# Redesigning a minibinder against a Paracoccaceae thermonuclease family protein

The target was a thermonuclease family protein from Paracoccaceae, possibly a single domain of it, and the binder was a helical miniprotein of 79 residues.

Target sequence: MRRVWQSRALASLLGVYLVAGCVPSTDGITASPSPAEGNGCRVTYIADGDTVHMACSGAGEVKARLLGYDTPEVHSPGCGAELAAGRQATAILRQIIQSGPITDARFQGLDRYGRSLVRLEVGGRDVARQMISTGYAVPYSGGASPIWCRML

Starting binder: QSDEEEDEEEMEKIKRLVLEYLKGNPEKLEKAFERMKRMMRRRARREGVPEEKEYTEEELREVFQFLVNHMERKYKAAQ

Modelled complex:
Amino acid sequence: MRRVWQSRALASLLGVYLVAGCVPSTDGITASPSPAEGNGCRVTYIADGDTVHMACSGAGEVKARLLGYDTPEVHSPGCGAELAAGRQATAILRQIIQSGPITDARFQGLDRYGRSLVRLEVGGRDVARQMISTGYAVPYSGGASPIWCRML
Amino acid sequence: QSDEEEDEEEMEKIKRLVLEYLKGNPEKLEKAFERMKRMMRRRARREGVPEEKEYTEEELREVFQFLVNHMERKYKAAQ
Repeated sequence: MRRVWQSRALASLLGVYLVAGCVPSTDGITASPSPAEGNGCRVTYIADGDTVHMACSGAGEVKARLLGYDTPEVHSPGCGAELAAGRQATAILRQIIQSGPITDARFQGLDRYGRSLVRLEVGGRDVARQMISTGYAVPYSGGASPIWCRML
Repeated sequence: QSDEEEDEEEMEKIKRLVLEYLKGNPEKLEKAFERMKRMMRRRARREGVPEEKEYTEEELREVFQFLVNHMERKYKAAQ
């Protein structure tokens, strides 16, 4: 009687293994995209608070201007306050990009410098909105840019 | 007066109003925003910015909030 009960317990474990046959769940682990990667793209370098380099499938590495926001300059700042704020914005962008996978990368042409114009999502969230919410970026859609050195 | 000098003078007026707000004059904040809005609209017209690319008022609030937050940090650090 107790051996039959143990055999029924094993059959119950077989039923449990079918539920635990969420083997697809373990496959999902191996299929999960890495931070800073996804949608056929990878961020390879963070140049400043709104500019990165990206390598995407079927294209070589490109310079990408991230659409929807503006940050203070780090390469040609007009003043020391702009440089300092631009370095903070760069560090924040690095943190955002490292926080999860690229979940969308929408290319919208080139600017006059040959940079790719890219609207980027990381972790299912728009990078422009994330940057603006931190208080180190402002919205920007190609109009009159902010006067960083006068604001800072 | 050049356009750049005009913008610089207007920014100084905006920042003075924000500073007065930080010193405890709450009515100055909206005055500062209205000046920034006018300045940014004038700059957009001057640069030929298409209407669909102009800042919305909500977006101008976000730009203005950046300025206010930045000045608040500096004001508190100086106390």

The site lay at the target's C-terminal end, from Arg129 to Leu152. Much of it was loop, running from Gly135 to Ile147, with Arg129, Trp148, Arg150 and Met151 in flanking helices. The binder met it with three helices and the loop between helices 2 and 3.

All structures and changes in binding described here came from computation, not experiment. Each step made replacements in the best design so far and was compared with it.

## Step 1

Met11→Asp/Ala44→Val/Glu62→Tyr ranked far lower than the starting design, which was kept. The variant could not be placed reliably on the target. In helix 1, Met11 had lain against the target's Arg150 and Met151, while in helix 3, Glu62 had formed a salt bridge with the target's Arg129. Losing either could have mattered, as could enlarging Ala44 in helix 2.

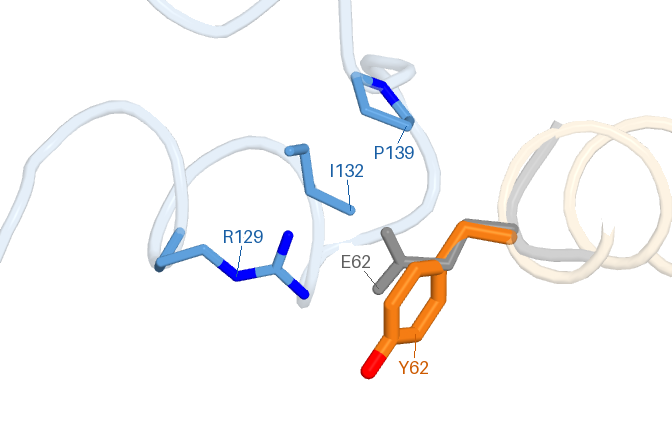
Glu62→Tyr, overlaid on the earlier pose, with the old side chain gray, the new one orange and the target's Arg129, Ile132 and Pro139 blue. Dashes in these pictures mark polar contacts in a single prediction; some don't hold up in repeat predictions, and the text doesn't count them.

## Step 2

With Lys53→Asp/Val63→Ile, predicted affinity rose, and both replacements were carried forward. Loop residue 53 kept its hydrogen bond to the target's Ser141, made through the binder's backbone. In helix 3, the longer Ile63 still touched the target's Val138 but exchanged Pro139 for Met151.

The binder's Tyr55 also left the target's Pro139, gaining contact with Gly143 and a hydrogen bond to the Ala144 backbone. Its Lys74 gained a bond to the backbone of target Leu152. This resettling may explain the gain, though neither replacement was tested alone.

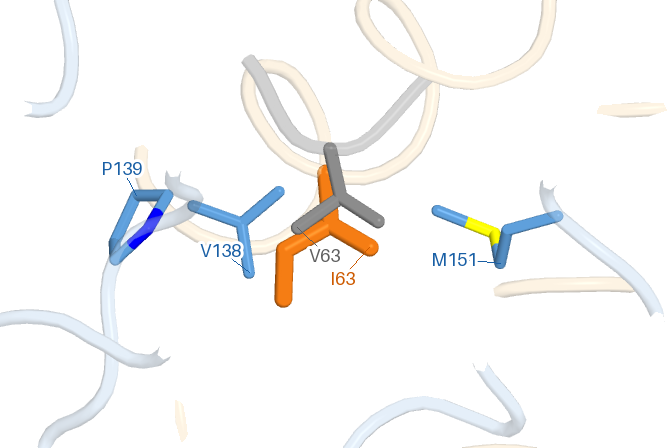
Val63→Ile beside the target's Val138, Pro139 and Met151.

## Step 3

Glu12→Trp/Asp53→Thr/Phe66→Asp underperformed badly in silico and was discarded. No trustworthy complex emerged. Phe66, in helix 3, had nestled among the target's Gly135, Tyr136, Val138, Trp148, Met151 and Leu152, a largely nonpolar patch where burying a carboxylate should be costly. Trp12 also could not preserve the salt bridge from helix 1 to the target's Arg150.

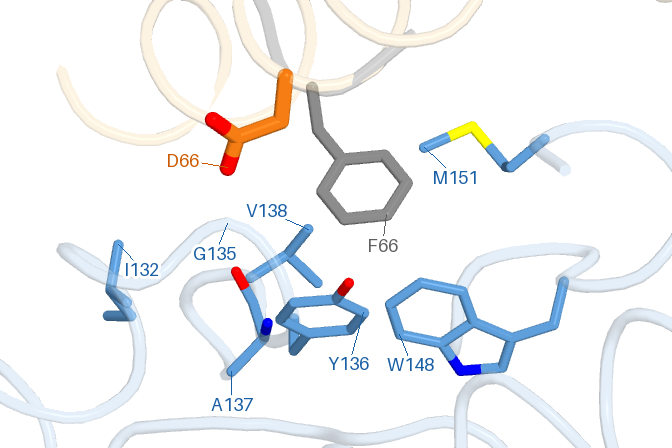
Phe66→Asp, overlaid on the earlier pose, among target residues including Val138, Trp148 and Met151.

## Step 4

Predicted affinity fell steeply with Tyr55→Met/Glu62→Leu, so neither was kept. The binding arrangement became uncertain. Tyr55, in the binder's loop, had rested on the target's Tyr140, Gly143 and Ala144. Methionine lacks its flat ring and hydroxyl, and leucine at 62 cannot pair with the target's Arg129, so either could have been responsible.

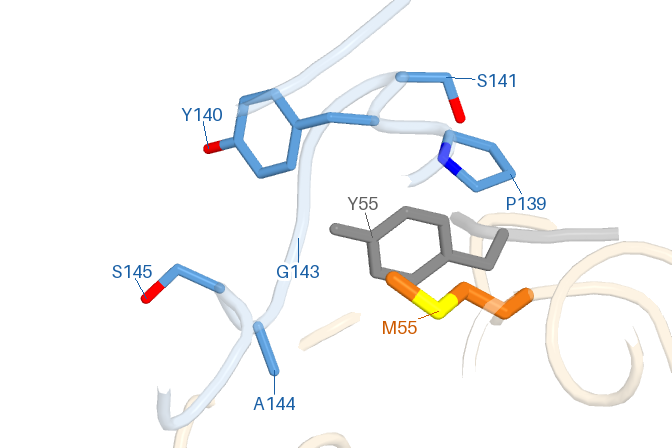
Tyr55→Met beside the target loop from Pro139 to Ser145.

## Step 5

Arg43→Tyr/Asp53→Asn/Glu59→Phe was far inferior by the score and was set aside. The model found no convincing fit. From helix 2, Arg43 had lain along the target's Ala144 and Ile147 and hydrogen-bonded to the Ser145 backbone, a dual role that a rigid tyrosine may not reproduce. Phenylalanine also could not make the hydrogen bond that Glu59, in helix 3, had made to the target's Ser141.

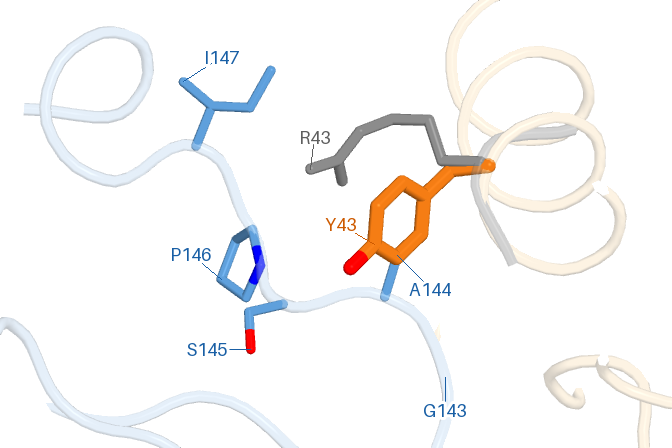
Arg43→Tyr, overlaid on the earlier pose, beside target residues Gly143 to Ile147.

## Step 6

Glu8→Gln/Arg43→Leu/Leu67→Trp ranked much lower, leaving the step 2 design in place. Its position on the target was unresolved. The variant removed the helix 1 charge that had paired with the target's Arg150, along with the Arg43 group able to bond to target Ser145. It also put a bulky ring where Leu67 had touched the target's Met151.

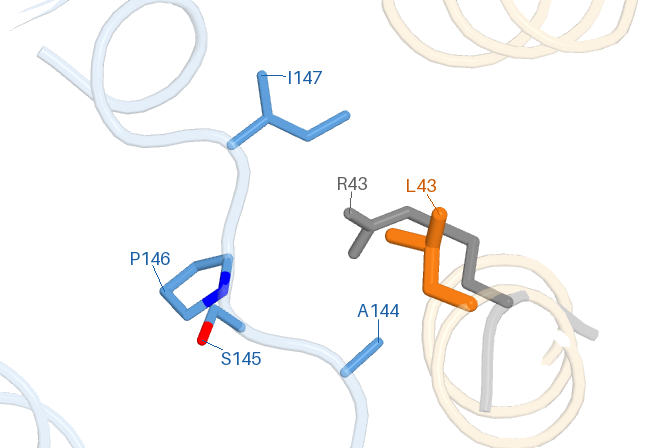
Arg43→Leu, overlaid on the earlier pose, beside the target's Ala144, Ser145, Pro146 and Ile147.

## Step 7

Glu12→Asp gave higher predicted affinity and became the best design so far. The salt bridge to the target's Arg150 survived with a side chain one carbon shorter. A less flexible acid may pay less to hold that position, but the contacts did not clearly explain the gain. The only new one brought the binder's Lys15 near the similarly charged Arg150.

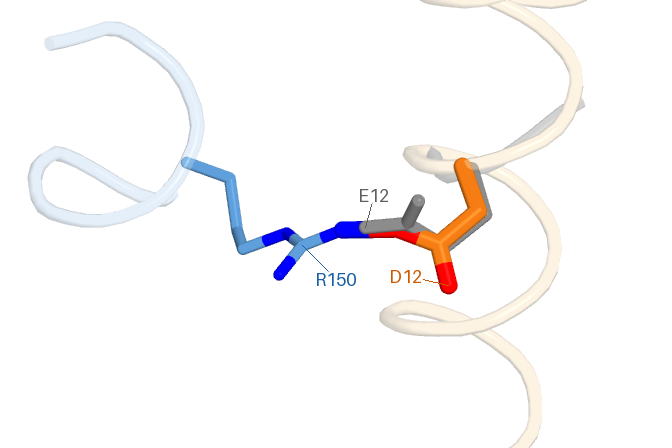
Glu12→Asp beside the target's Arg150.

## Step 8

For Arg43→Lys/Tyr55→Trp/Phe66→Tyr, predicted affinity was much lower, and the variant was dropped. Although each replacement was chemically conservative, no dependable pose remained. Lysine offers fewer hydrogen-bonding options than arginine, tryptophan needs more room against the target loop, and tyrosine brings a hydroxyl to the nonpolar patch around binder position 66. Their effects could not be separated.

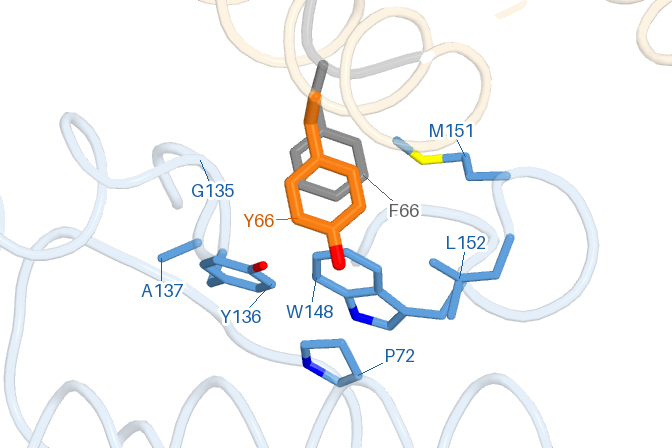
Phe66→Tyr among target residues including Tyr136, Trp148, Met151 and Leu152.

## Step 9

Glu47→Lys/Glu59→Gln/Ala77→Gln outperformed the step 7 design in silico, and all three were retained. Lys47, in helix 2, still touched the target's Ala144. Gln59 stayed on the target's Pro139 but lost the bond to Ser141, and residue 77 had no lasting target contact before or after.

Elsewhere, the binder's Glu8 reached target Ile147, its Met36 reached target Met151, and its Lys15 no longer crowded the charge of Arg150. These indirect shifts may account for the improvement.

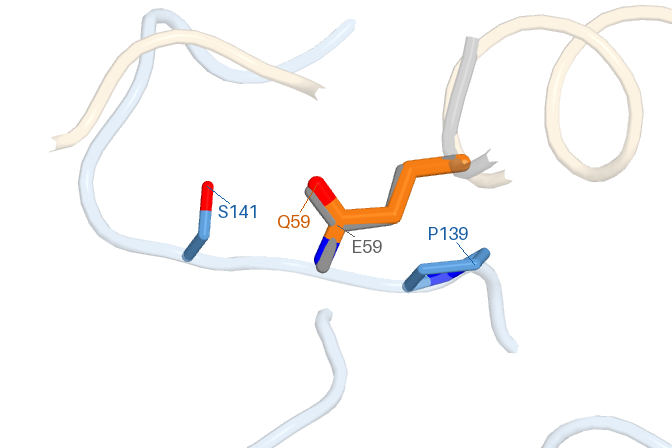
Glu59→Gln beside the target's Pro139 and Ser141.

## Step 10

Tyr55→Gln lowered predicted affinity and was not adopted. Glutamine kept the contact with the target's Gly143 and the hydrogen bond to the Ala144 backbone, but lost packing against Tyr140 and Ala144. The binder's Met40 gained contact with target Ala144, while its Glu8 left Ile147. This lone replacement suggested that the ring's packing mattered beyond the hydrogen bond.

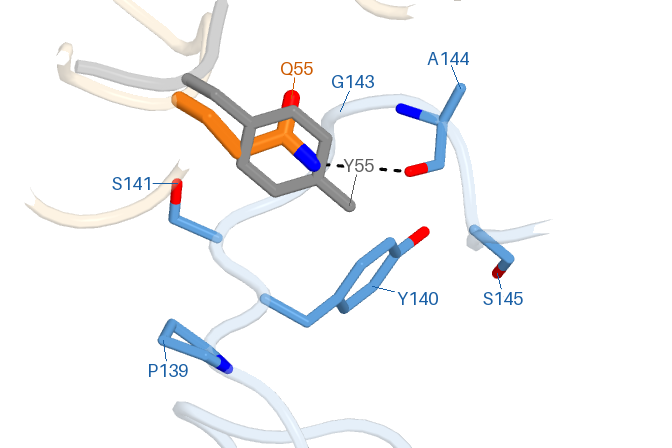
Tyr55→Gln beside target residues including Tyr140, Gly143 and Ala144.

## Step 11

Val49→Ser/Pro50→Ser/Glu62→Arg ranked far below the best design so far and was rejected. Arg62 still touched the target's Pro139, but the salt bridge was gone, as expected for a positive residue facing target Arg129. In the binder's loop, Ser49 only grazed the target's Gly142 and Gly143, where valine had sat snugly. Residue 50 stayed clear of the target, though losing proline may have loosened the loop.

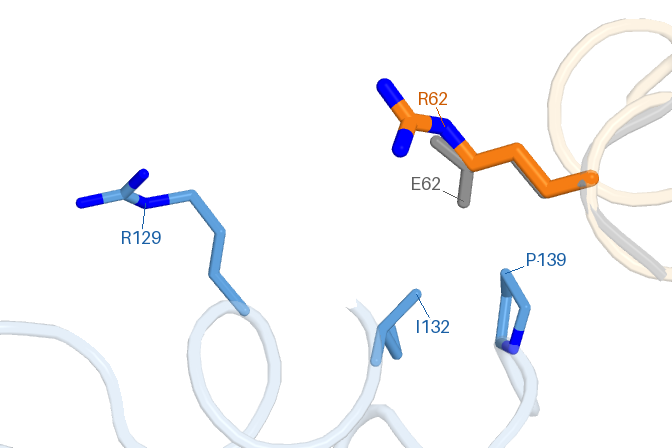
Glu62→Arg beside the target's Arg129, Ile132 and Pro139.

## Step 12

Met11→Leu/Phe66→Trp brought a large fall in predicted affinity, and the step 9 design stood. Leu11 kept the target's Arg150 but traded Met151 for Ile147, and the binder's Met36 also lost Met151. Trp66 gained a hydrogen bond to the target's Gly135 backbone while losing Tyr136 and Ala137. The larger ring may have fitted poorly, although Leu11 could share the blame.

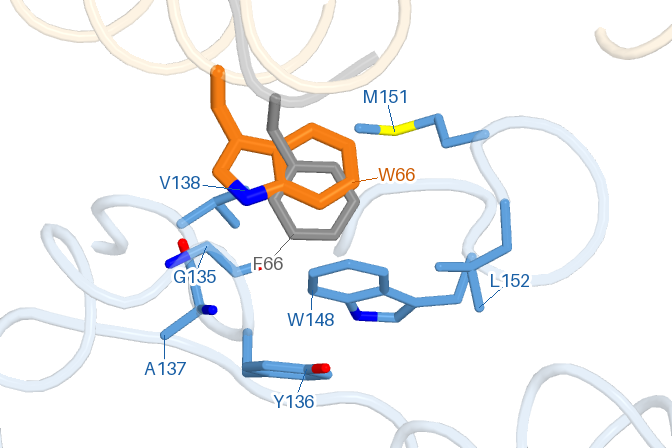
Phe66→Trp among target residues including Gly135, Tyr136, Ala137 and Trp148.

## Step 13

Met11→Phe was inferior by the score, so methionine stayed. The ring kept the target's Arg150 and Met151 and added Ile147. However, the binder's Glu8 lost Ile147, and its Lys15 again approached the positive Arg150. A flexible, unbranched side chain may fit here with less disturbance to its neighbours.

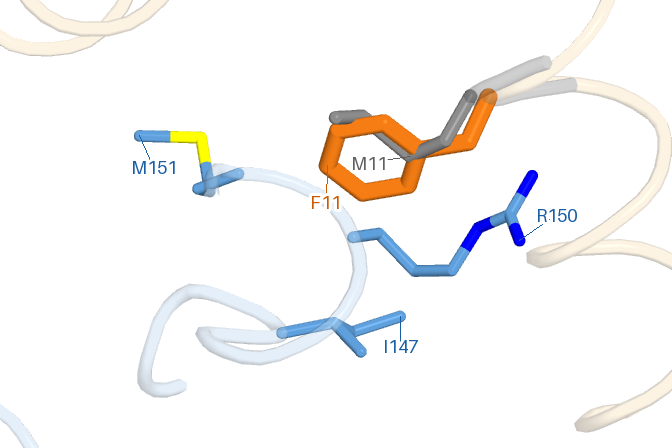
Met11→Phe beside the target's Ile147, Arg150 and Met151.

## Step 14

Glu8→Asp/Tyr55→Met/Gln59→Glu underperformed by a wide margin in silico and was not kept. Asp8 preserved the salt bridge to the target's Arg150 and added a backbone hydrogen bond, but lost its packing on Ile147 and Arg150. Glu59 touched target Pro139, as glutamine had. Met55 held only the target's Tyr140, and the binder's Asp53 lost its bond to Ser141. A weaker hold on the target loop was a plausible cause, consistent with step 10.

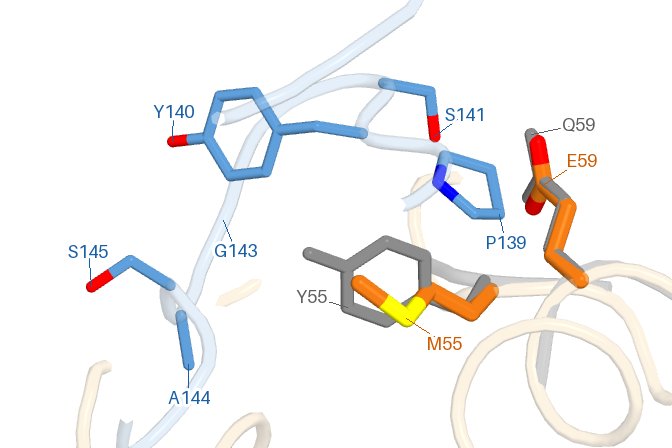
Tyr55→Met and Gln59→Glu beside the target loop from Pro139 to Ser145.

## Step 15

Predicted affinity dropped sharply for Ala44→His/Lys47→Tyr/Phe66→Leu, which was discarded. The complex could not be modelled with confidence. Leucine is nonpolar but may be too small to cover the patch that Phe66 had filled. The other replacements put rings near the target's Ala144, where crowding was also possible.

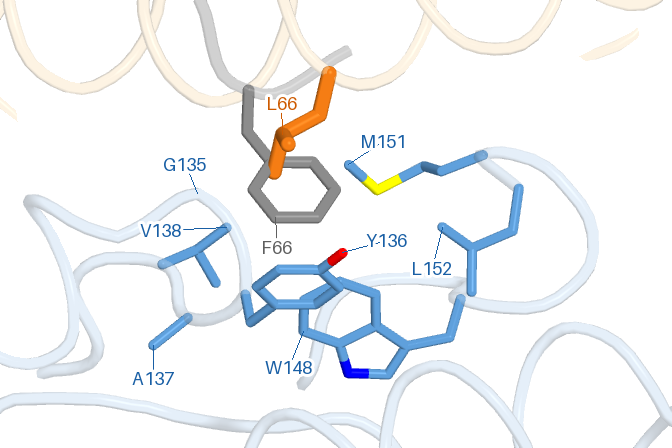
Phe66→Leu among target residues including Tyr136, Val138, Trp148 and Met151.

## Step 16

Glu8→Val/Glu54→Val/Ile63→Phe ranked much lower and was not carried forward. Its placement on the target was unreliable. Val8 could not form a salt bridge with the target's Arg150, and Phe63 may have been too large for the space beside target Val138. Glu54, in the binder's loop, had only brushed the target's Ser141.

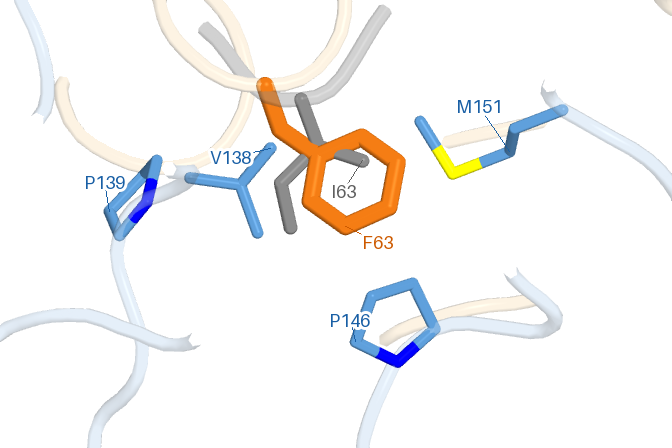
Ile63→Phe beside the target's Val138, Pro139, Pro146 and Met151.

## The final design

The best design overall came from step 9 and carried Glu12→Asp/Glu47→Lys/Lys53→Asp/Glu59→Gln/Val63→Ile/Ala77→Gln. It ranked far higher than the start, with a confidently predicted interface.

Final binder: QSDEEEDEEEMDKIKRLVLEYLKGNPEKLEKAFERMKRMMRRRARRKGVPEEDEYTEEQLREIFQFLVNHMERKYKQAQ

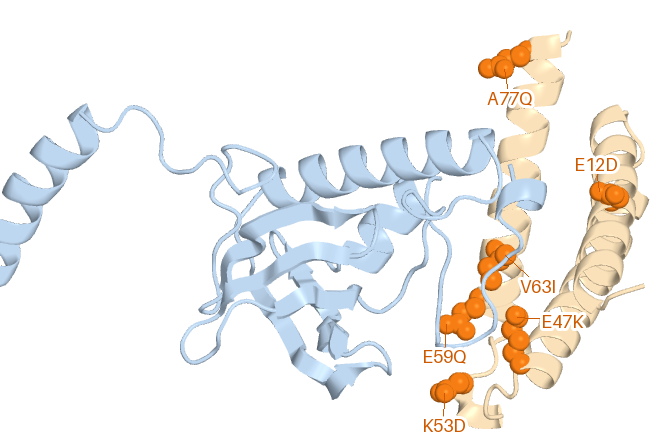
The whole final complex, with the target pale blue, the binder pale orange and the side chains that differ from the start as orange spheres.

## What this target wants from a binder

The predictions favored a nonpolar centre, with the binder's Phe66 in the patch around target Tyr136, Val138, Trp148 and Met151, and Ile63 and Leu67 alongside. Around it, they favored acids facing the target's arginines: Glu8 and Asp12 for Arg150, and Glu62 for Arg129. Along the target loop, the preferred designs combined packing with hydrogen bonds to the target's backbone, through Tyr55 and Arg43.

The clearest evidence came from lone replacements, which favored aspartate over glutamate at binder position 12, tyrosine over glutamine at 55, and methionine over phenylalanine at 11. Every variant that replaced Phe66, Arg43, Glu62 or Glu8 ranked far lower, but always with other changes present, so their individual importance remains an inference. With that caution, the predictions argue against removing these acids, trading the rings at 55 and 66 for even similar side chains, or adding bulk at 11 and 63.